Designing a minibinder against a Knr4/Smi1-like protein

The target is a bacterial Knr4/Smi1-like domain-containing protein.

Target sequence: MKEELMRRIEYFLENHPELKGVPATIKEIAKAEEELQIKLDDDYKEFIKRFGGSYAGIAIHAFSNASSLGNETIIKLTNWCRESFEGDEFSPEINKSLIFSDDGSGNPIAINANGEVVIYYHDSGDKEVLSRSFGSFVEENFAEW

Starting binder sequence: MKKREKKRDRSDNFERFRRFLREFIKVLKNFRKFLRRYKQYFSNGGDSDDNERRFEWFLRKMEEFLRLFPIFLRIYREFLR

All structures and changes in binding described here are computed predictions, and none has been checked by measurement.

The starting binder serves as the first template, the design in which swaps are made. What's the predicted effect of Arg8→Lys/Phe34→Leu on binding to the target?

Prediction: Positive. Binder position 8 has no lasting target contact with either side chain. At position 34, in helix 1, leucine rests against target Ser105 just as phenylalanine does. The smaller side chain may fit this loop more easily, but the contacts do not clearly explain the gain, and neither swap is tested alone. This mutant becomes the template.

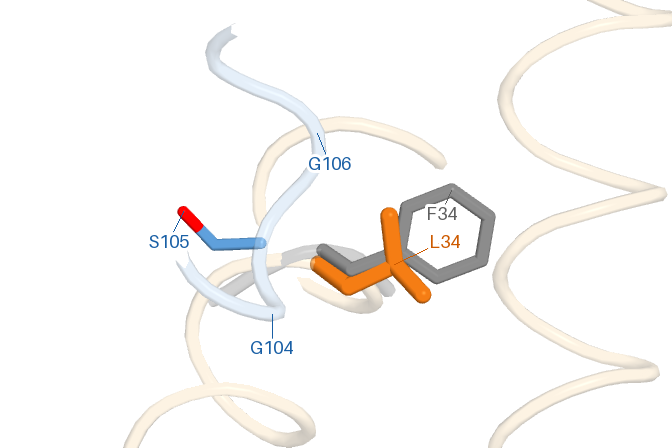
Phe34→Leu, with the old side chain in gray, the new one in orange, and target Gly104, Ser105 and Gly106 in blue. In every panel, a dashed line is a polar contact in that particular model; the description keeps to bonds found in a majority of the models.

Is the Glu23→Gln/Arg67→Lys mutant predicted to be a stronger binder than the template?

Prediction: No, equivalent. Binder Gln23 keeps glutamate's hydrogen bond to target Tyr55 and adds contact with target Trp145, while lysine takes over arginine's contact with target Ser68. The bond to Tyr55 apparently needs no negative charge. The template is unchanged.

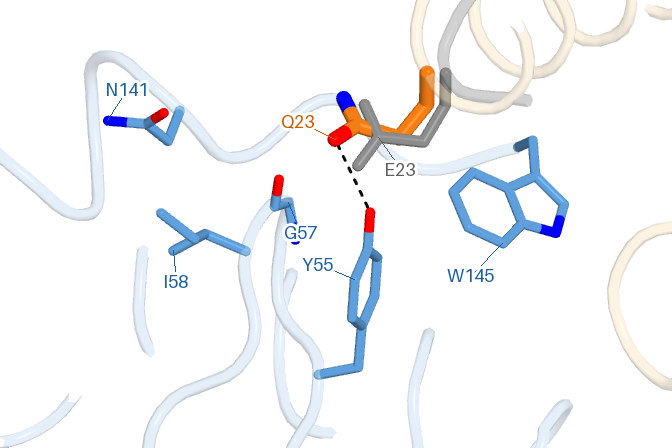
Glu23→Gln beside target Tyr55, Gly57 and Trp145.

Relative to the template, would Asn30→Met/Arg67→Glu be expected to raise or lower binding?

Prediction: Lower it sharply, most likely. The mutant cannot be placed reliably on the target. In the template, binder Asn30 hydrogen-bonds to the backbone of target Asp103, which methionine's side chain cannot do. Glutamate at position 67 also reverses a charge facing an acidic target. Either swap could be responsible, and neither is kept.

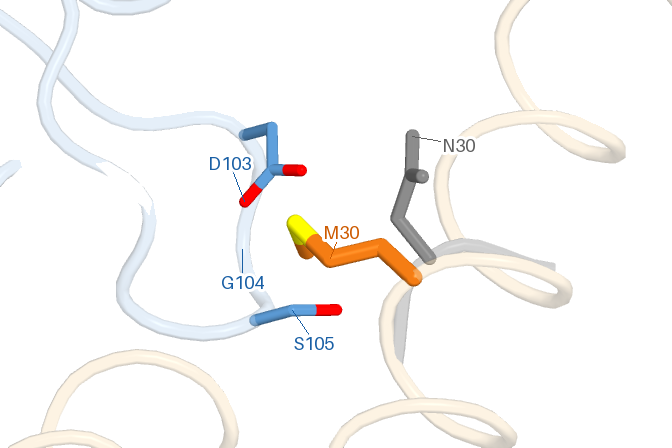
Asn30→Met at the target loop containing Asp103, Gly104 and Ser105.

How is Arg16→Met/Arg19→Asn/Arg53→Asn/Phe72→Ile expected to affect binding?

Prediction: Negative, and strongly so. No dependable model of the complex emerges. In the template, binder Arg16 and Phe72 both lie against target Trp145, and Phe72 also meets target Tyr55. Losing an aromatic ring there, along with several positive charges, could undermine the interface, though the swaps cannot be judged separately.

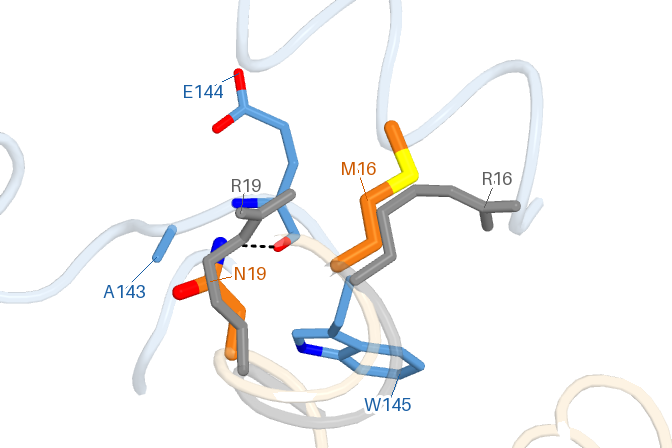
Arg19→Asn and Arg16→Met near target Ala143, Glu144 and Trp145.

Is the Arg16→Lys/Glu23→Gln/Val27→Gln/Ile71→Val mutant modelled as a stronger binder than the template?

Prediction: Yes, stronger. Binder Gln23 retains the hydrogen bond to target Tyr55 and adds others to target Trp145 and the Ala143 backbone. Unlike charged glutamate, its amide can donate as well as accept. Binder Lys16 stays against Trp145, position 27 still only grazes Tyr55, and Val71 keeps contact with target Glu18 while leaving Ser68.

The new bonds may secure the target's C-terminal tail. However, Glu23→Gln brings no gain when paired with Arg67→Lys, so the accompanying swaps probably matter. This mutant becomes the template, carrying all four swaps forward.

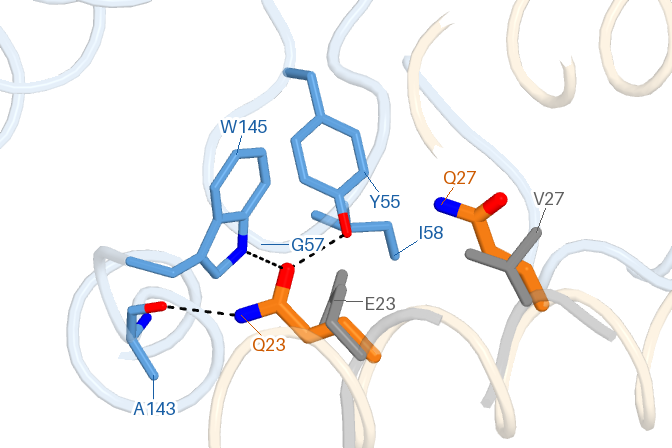
Glu23→Gln and Val27→Gln with target Tyr55, Gly57, Ala143 and Trp145.

Would Arg19→Asn/Arg37→Ser/Trp57→Tyr/Arg74→Lys be expected to raise or lower binding relative to the new template?

Prediction: Lower it, most likely. Binder Trp57, in helix 2, nestles among target Leu77, Trp80, Cys81, Gly106 and Pro108, whereas the smaller tyrosine reaches only Trp80 and Gly106. Binder Ser37 loses the salt bridge to target Asp123, and Lys74 loses the one to target Glu18. Binder Asn19 preserves arginine's contacts. Thinner packing and lost charge pairing may share the blame.

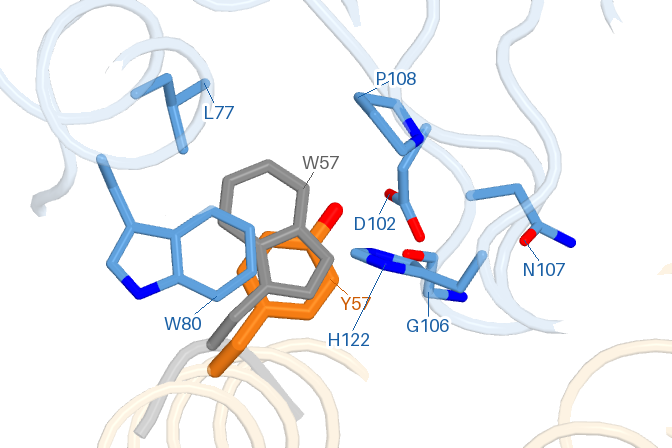
Trp57→Tyr among target Leu77, Trp80, Gly106 and Pro108.

What's the computed effect of Phe20→Tyr/Arg53→Tyr/Glu64→Tyr/Phe79→Ala on binding?

Prediction: Negative, by a wide margin. The mutant's position on the target is uncertain, so only the template offers clues. There, binder Glu64 hydrogen-bonds to target His61 and the Gly70 backbone, in a space that a tyrosine ring might crowd. The swap at binder position 20 also adds a hydroxyl to a ring lying against target Trp145.

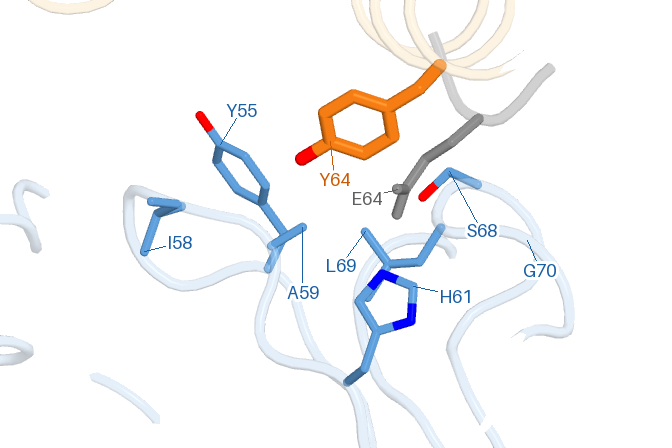
Glu64→Tyr beside target His61, Leu69 and Gly70.

Is the Arg54→Lys/Phe58→Tyr/Arg60→Thr/Arg74→Lys mutant expected to bind more strongly than the template?

Prediction: No, equivalent. Binder Tyr58 preserves the ring's contact with target Gly106 and His122, and Thr60 still touches target Glu72 and Trp80. Salt bridges to target Asp88, Glu72 and Glu18 disappear with little net effect, perhaps because water competes well for exposed charges. The template stays.

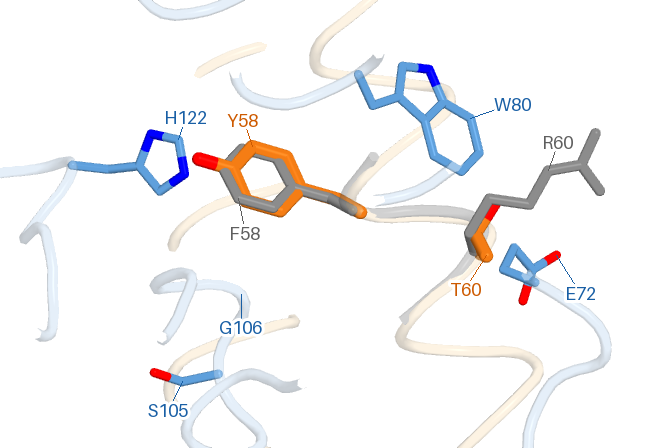
Phe58→Tyr and Arg60→Thr with target Glu72, Trp80, Gly106 and His122.

Relative to the template, would Arg37→Tyr/Lys61→Arg/Glu64→Gln/Ile75→Ala be expected to raise or lower binding?

Prediction: Neither; it would likely leave binding unchanged. Binder Tyr37 trades the salt bridge with target Asp123 for broader packing and a hydrogen bond to target Asn107. Binder Arg61 still pairs with target Asp102 and also reaches Glu72. Binder Gln64 keeps the bond to target His61, and Ala75 still meets target Trp145. The exchanges seem to balance, and none is carried forward.

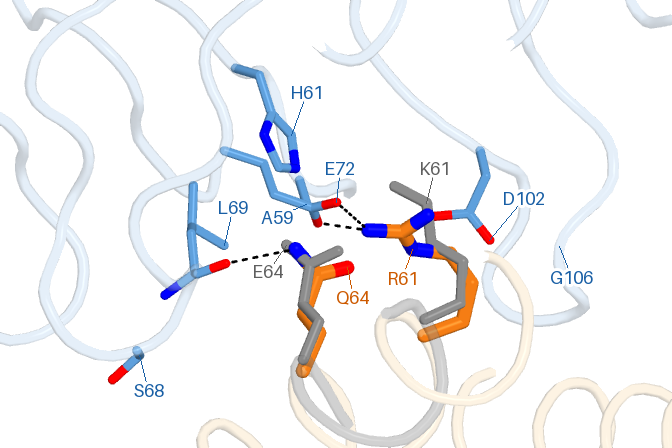
Glu64→Gln and Lys61→Arg near target His61, Leu69, Glu72 and Asp102.

What's the predicted effect of Phe20→Met/Lys26→Ile on binding?

Prediction: Negative, heavily so. Modelling yields no trustworthy bound arrangement. In the template, binder Phe20 leans on target Trp145, while Lys26 only brushes target Asn141. Flexible methionine may be a poor substitute for a flat ring, although replacing a charged lysine with a branched, nonpolar residue could also contribute.

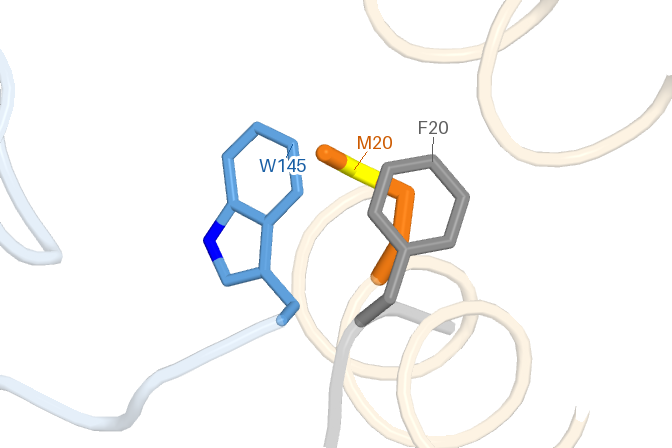
Phe20→Met next to target Trp145.

Is the Asn30→His/Phe58→Ser mutant predicted to be a stronger binder than the template?

Prediction: No, far weaker. Binder His30 keeps asparagine's contacts with target Asp103 and Gly104 and adds a hydrogen bond to Ser105. Binder Ser58, however, no longer reaches target Gly106 or His122. Since tyrosine at position 58 is tolerated in an earlier mutant, loss of the ring is the likelier cause, though histidine may carry its own cost.

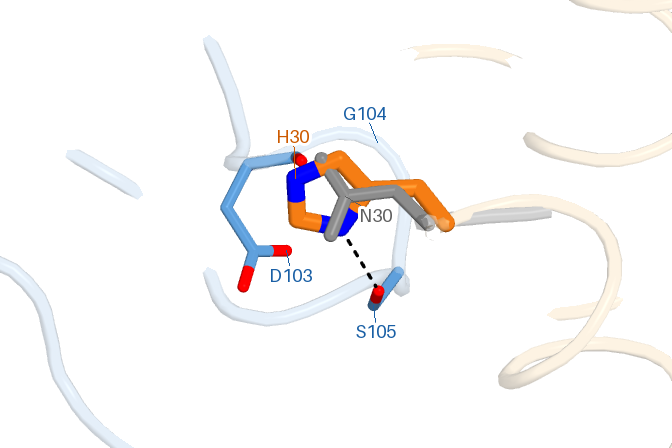
Asn30→His alongside target Asp103, Gly104 and Ser105.

Compared with the template, would Arg37→Ser/Trp57→Arg be expected to raise or lower binding?

Prediction: Lower it, most likely. Binder Arg57 touches only target His122, leaving the largely nonpolar pocket that tryptophan fills, and neighbouring binder Phe58 loses its contacts too. Binder Ser37 gives up the bonds to target Ser105 and Asp123. A charged chain probably suits the pocket poorly, but Arg37→Ser also accompanies Trp57→Tyr, so the two positions' effects remain entangled.

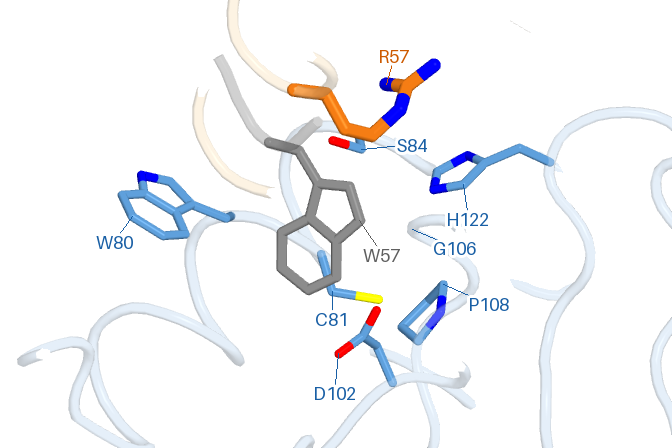
Trp57→Arg with target Trp80, Cys81, Pro108 and His122.

What's the expected effect of Arg19→Lys/Arg74→Leu on binding?

Prediction: Negative, and the drop is large. Binder Lys19 loses the hydrogen bond to the target's Glu144 backbone, Gln23 loses its bond to target Ala143, and Leu74 cannot pair with target Glu18. That salt bridge is lost harmlessly in an earlier mutant, so a looser hold on the target's tail may matter more. The contacts do not fully explain the size of the drop.

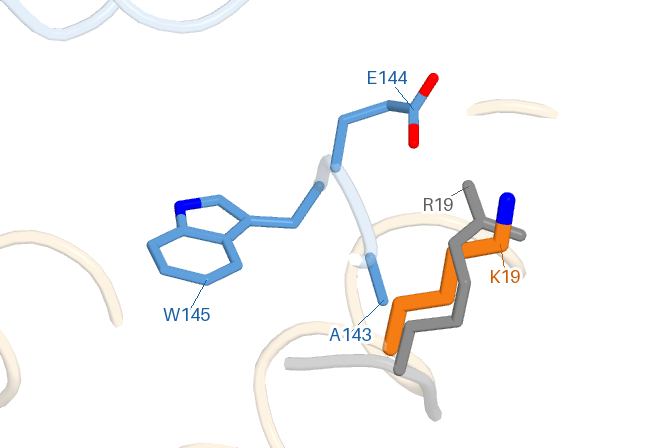
Arg19→Lys beside target Ala143, Glu144 and Trp145.

Is the Gln23→Thr/Phe31→Trp/Glu64→Leu/Ile75→Asn mutant computed to be a stronger binder than the template?

Prediction: No, much weaker. It settles into no convincing complex. Threonine is probably too short to reproduce binder Gln23's hydrogen bonds, leucine's side chain cannot bond to target His61, and asparagine puts a polar group where isoleucine meets target Trp145. Tryptophan also adds bulk near target Gly104. Any of these could contribute.

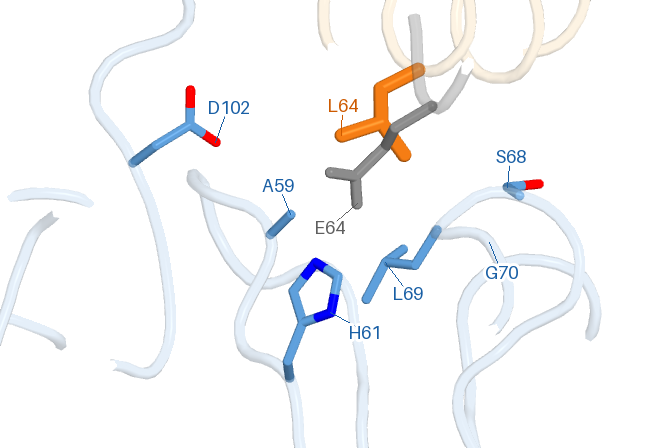
Glu64→Leu among target His61, Leu69, Gly70 and Asp102.

Relative to the template, would Arg36→Gln/Arg53→Lys/Leu68→Phe/Ile75→Val be expected to raise or lower binding?

Prediction: Lower it greatly, most likely. In the template, binder Leu68 sits against target Tyr55 and Ser68, with a backbone-to-backbone hydrogen bond to the latter. Phenylalanine keeps Tyr55 but leaves Ser68 for target Leu19, while distant bonds from binder Gln23 and Arg37 are lost. The larger ring may shift how the binder sits. The other swaps look milder but cannot be cleared: position 36 stays off the target, Lys53 drifts from target Glu83, and Val75 still contacts target Trp145.

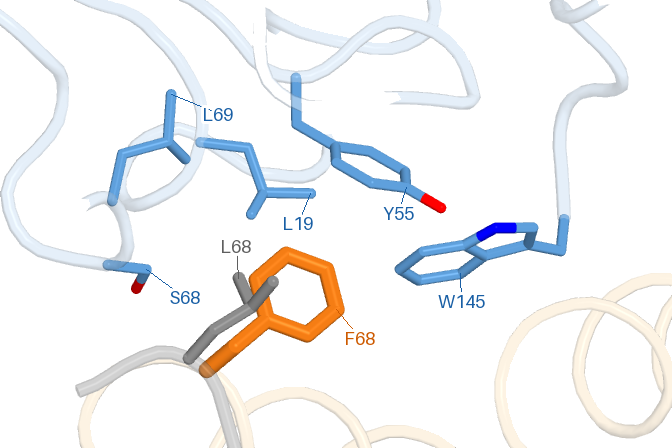
Leu68→Phe near target Leu19, Tyr55 and Ser68.

How is Gln23→Ile/Arg36→Ser/Arg54→His/Trp57→Val predicted to affect binding?

Prediction: Negative, severely so. The modelled complex is too uncertain to show new contacts. Isoleucine lacks the amide that links binder Gln23 to target Tyr55, Ala143 and Trp145, and valine offers far less surface than tryptophan to the pocket by target Trp80. Weakening both regions at once plausibly accounts for the result.

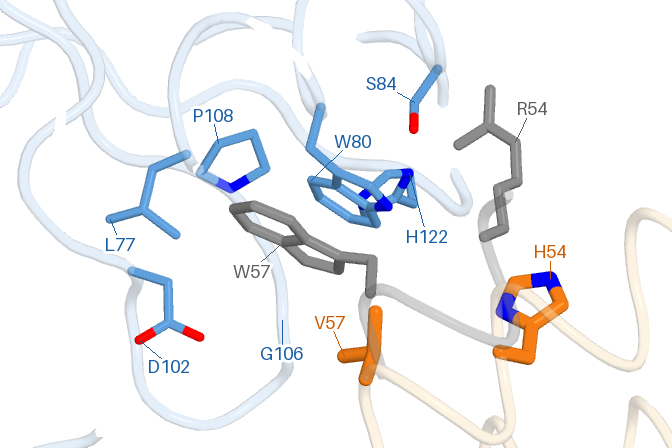
Trp57→Val and Arg54→His with target Leu77, Trp80, Ser84 and His122.

Is the Arg19→Leu/Arg37→Asn/Arg60→Lys/Glu64→Arg mutant expected to be a stronger binder than the template?

Prediction: No, equivalent. Binder Arg64 turns a like-charge encounter with target Asp102 into a salt bridge and still bonds to target His61. Binder Lys60 stays paired with target Glu72. Losses elsewhere may offset any benefit: binder Asn37 lacks the bridge to target Asp123, and Leu19 exchanges the bond to target Glu144 for contact with Trp145. Arginine at position 19 thus appears replaceable in this setting. The template is retained.

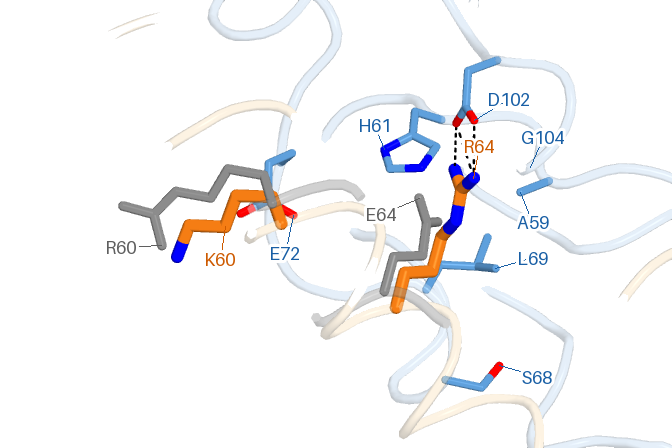
Glu64→Arg and Arg60→Lys beside target His61, Leu69, Glu72 and Asp102.

Would Lys33→Tyr/Arg54→His/Trp57→Gln/Phe72→Ile be expected to raise or lower binding relative to the template?

Prediction: Lower it steeply, most likely. No reliable placement on the target is found. The mutant removes binder Trp57 from its pocket and Phe72 from target Tyr55 and Trp145. Losing both aromatic side chains is a reasonable explanation, though the swaps facing target Ser105 and Asp88 may add to the damage.

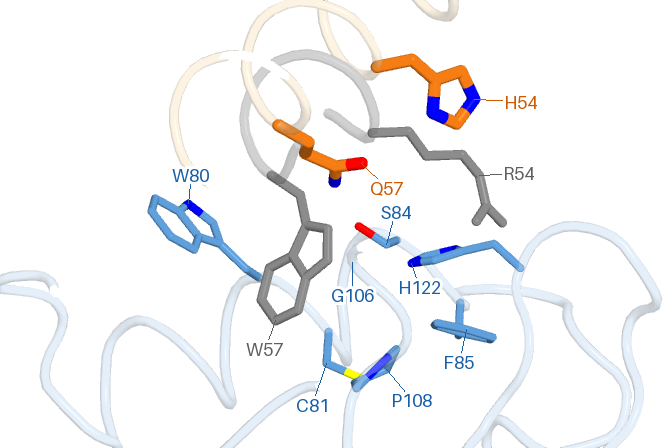
Trp57→Gln and Arg54→His near target Trp80, Ser84, Pro108 and His122.

The best design overall is the template carrying Arg8→Lys/Arg16→Lys/Glu23→Gln/Val27→Gln/Phe34→Leu/Ile71→Val. It is predicted to bind far better than the starting binder, and its interface is modelled with confidence.

Final binder sequence: MKKREKKKDRSDNFEKFRRFLRQFIKQLKNFRKLLRRYKQYFSNGGDSDDNERRFEWFLRKMEEFLRLFPVFLRIYREFLR

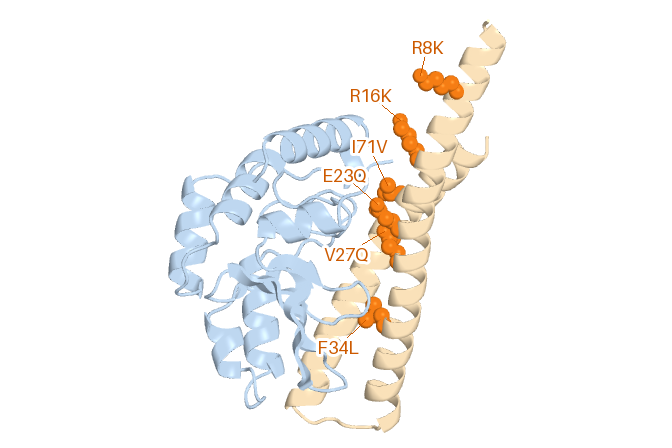
The final complex, with the target in pale blue, the binder in pale orange and side chains that differ from the start as orange spheres.

The predictions favor a binder that grips both the target's Tyr55 and Trp145 patch and its pocket by Trp80, although every mutant combines swaps, so single-residue preferences are inferences. At the patch, they favor phenylalanine at binder positions 20 and 72, a hydrogen-bonding glutamine at 23 and leucine at 68. In and beside the pocket, they favor tryptophan at 57 and an aromatic ring at 58.

Between and around these sites, the favored binder side chains are polar: asparagine at 30 for the target's Asp103 backbone, a hydrogen bonder longer than serine at 37, a positive charge at 61 for target Asp102, and glutamate, glutamine or arginine at 64 for target His61. Several outlying salt bridges appear dispensable, and new ones do not guarantee a gain. The predictions argue against shrinking the aromatic anchors, enlarging position 68, or putting nonpolar side chains at 23, 30 or 64.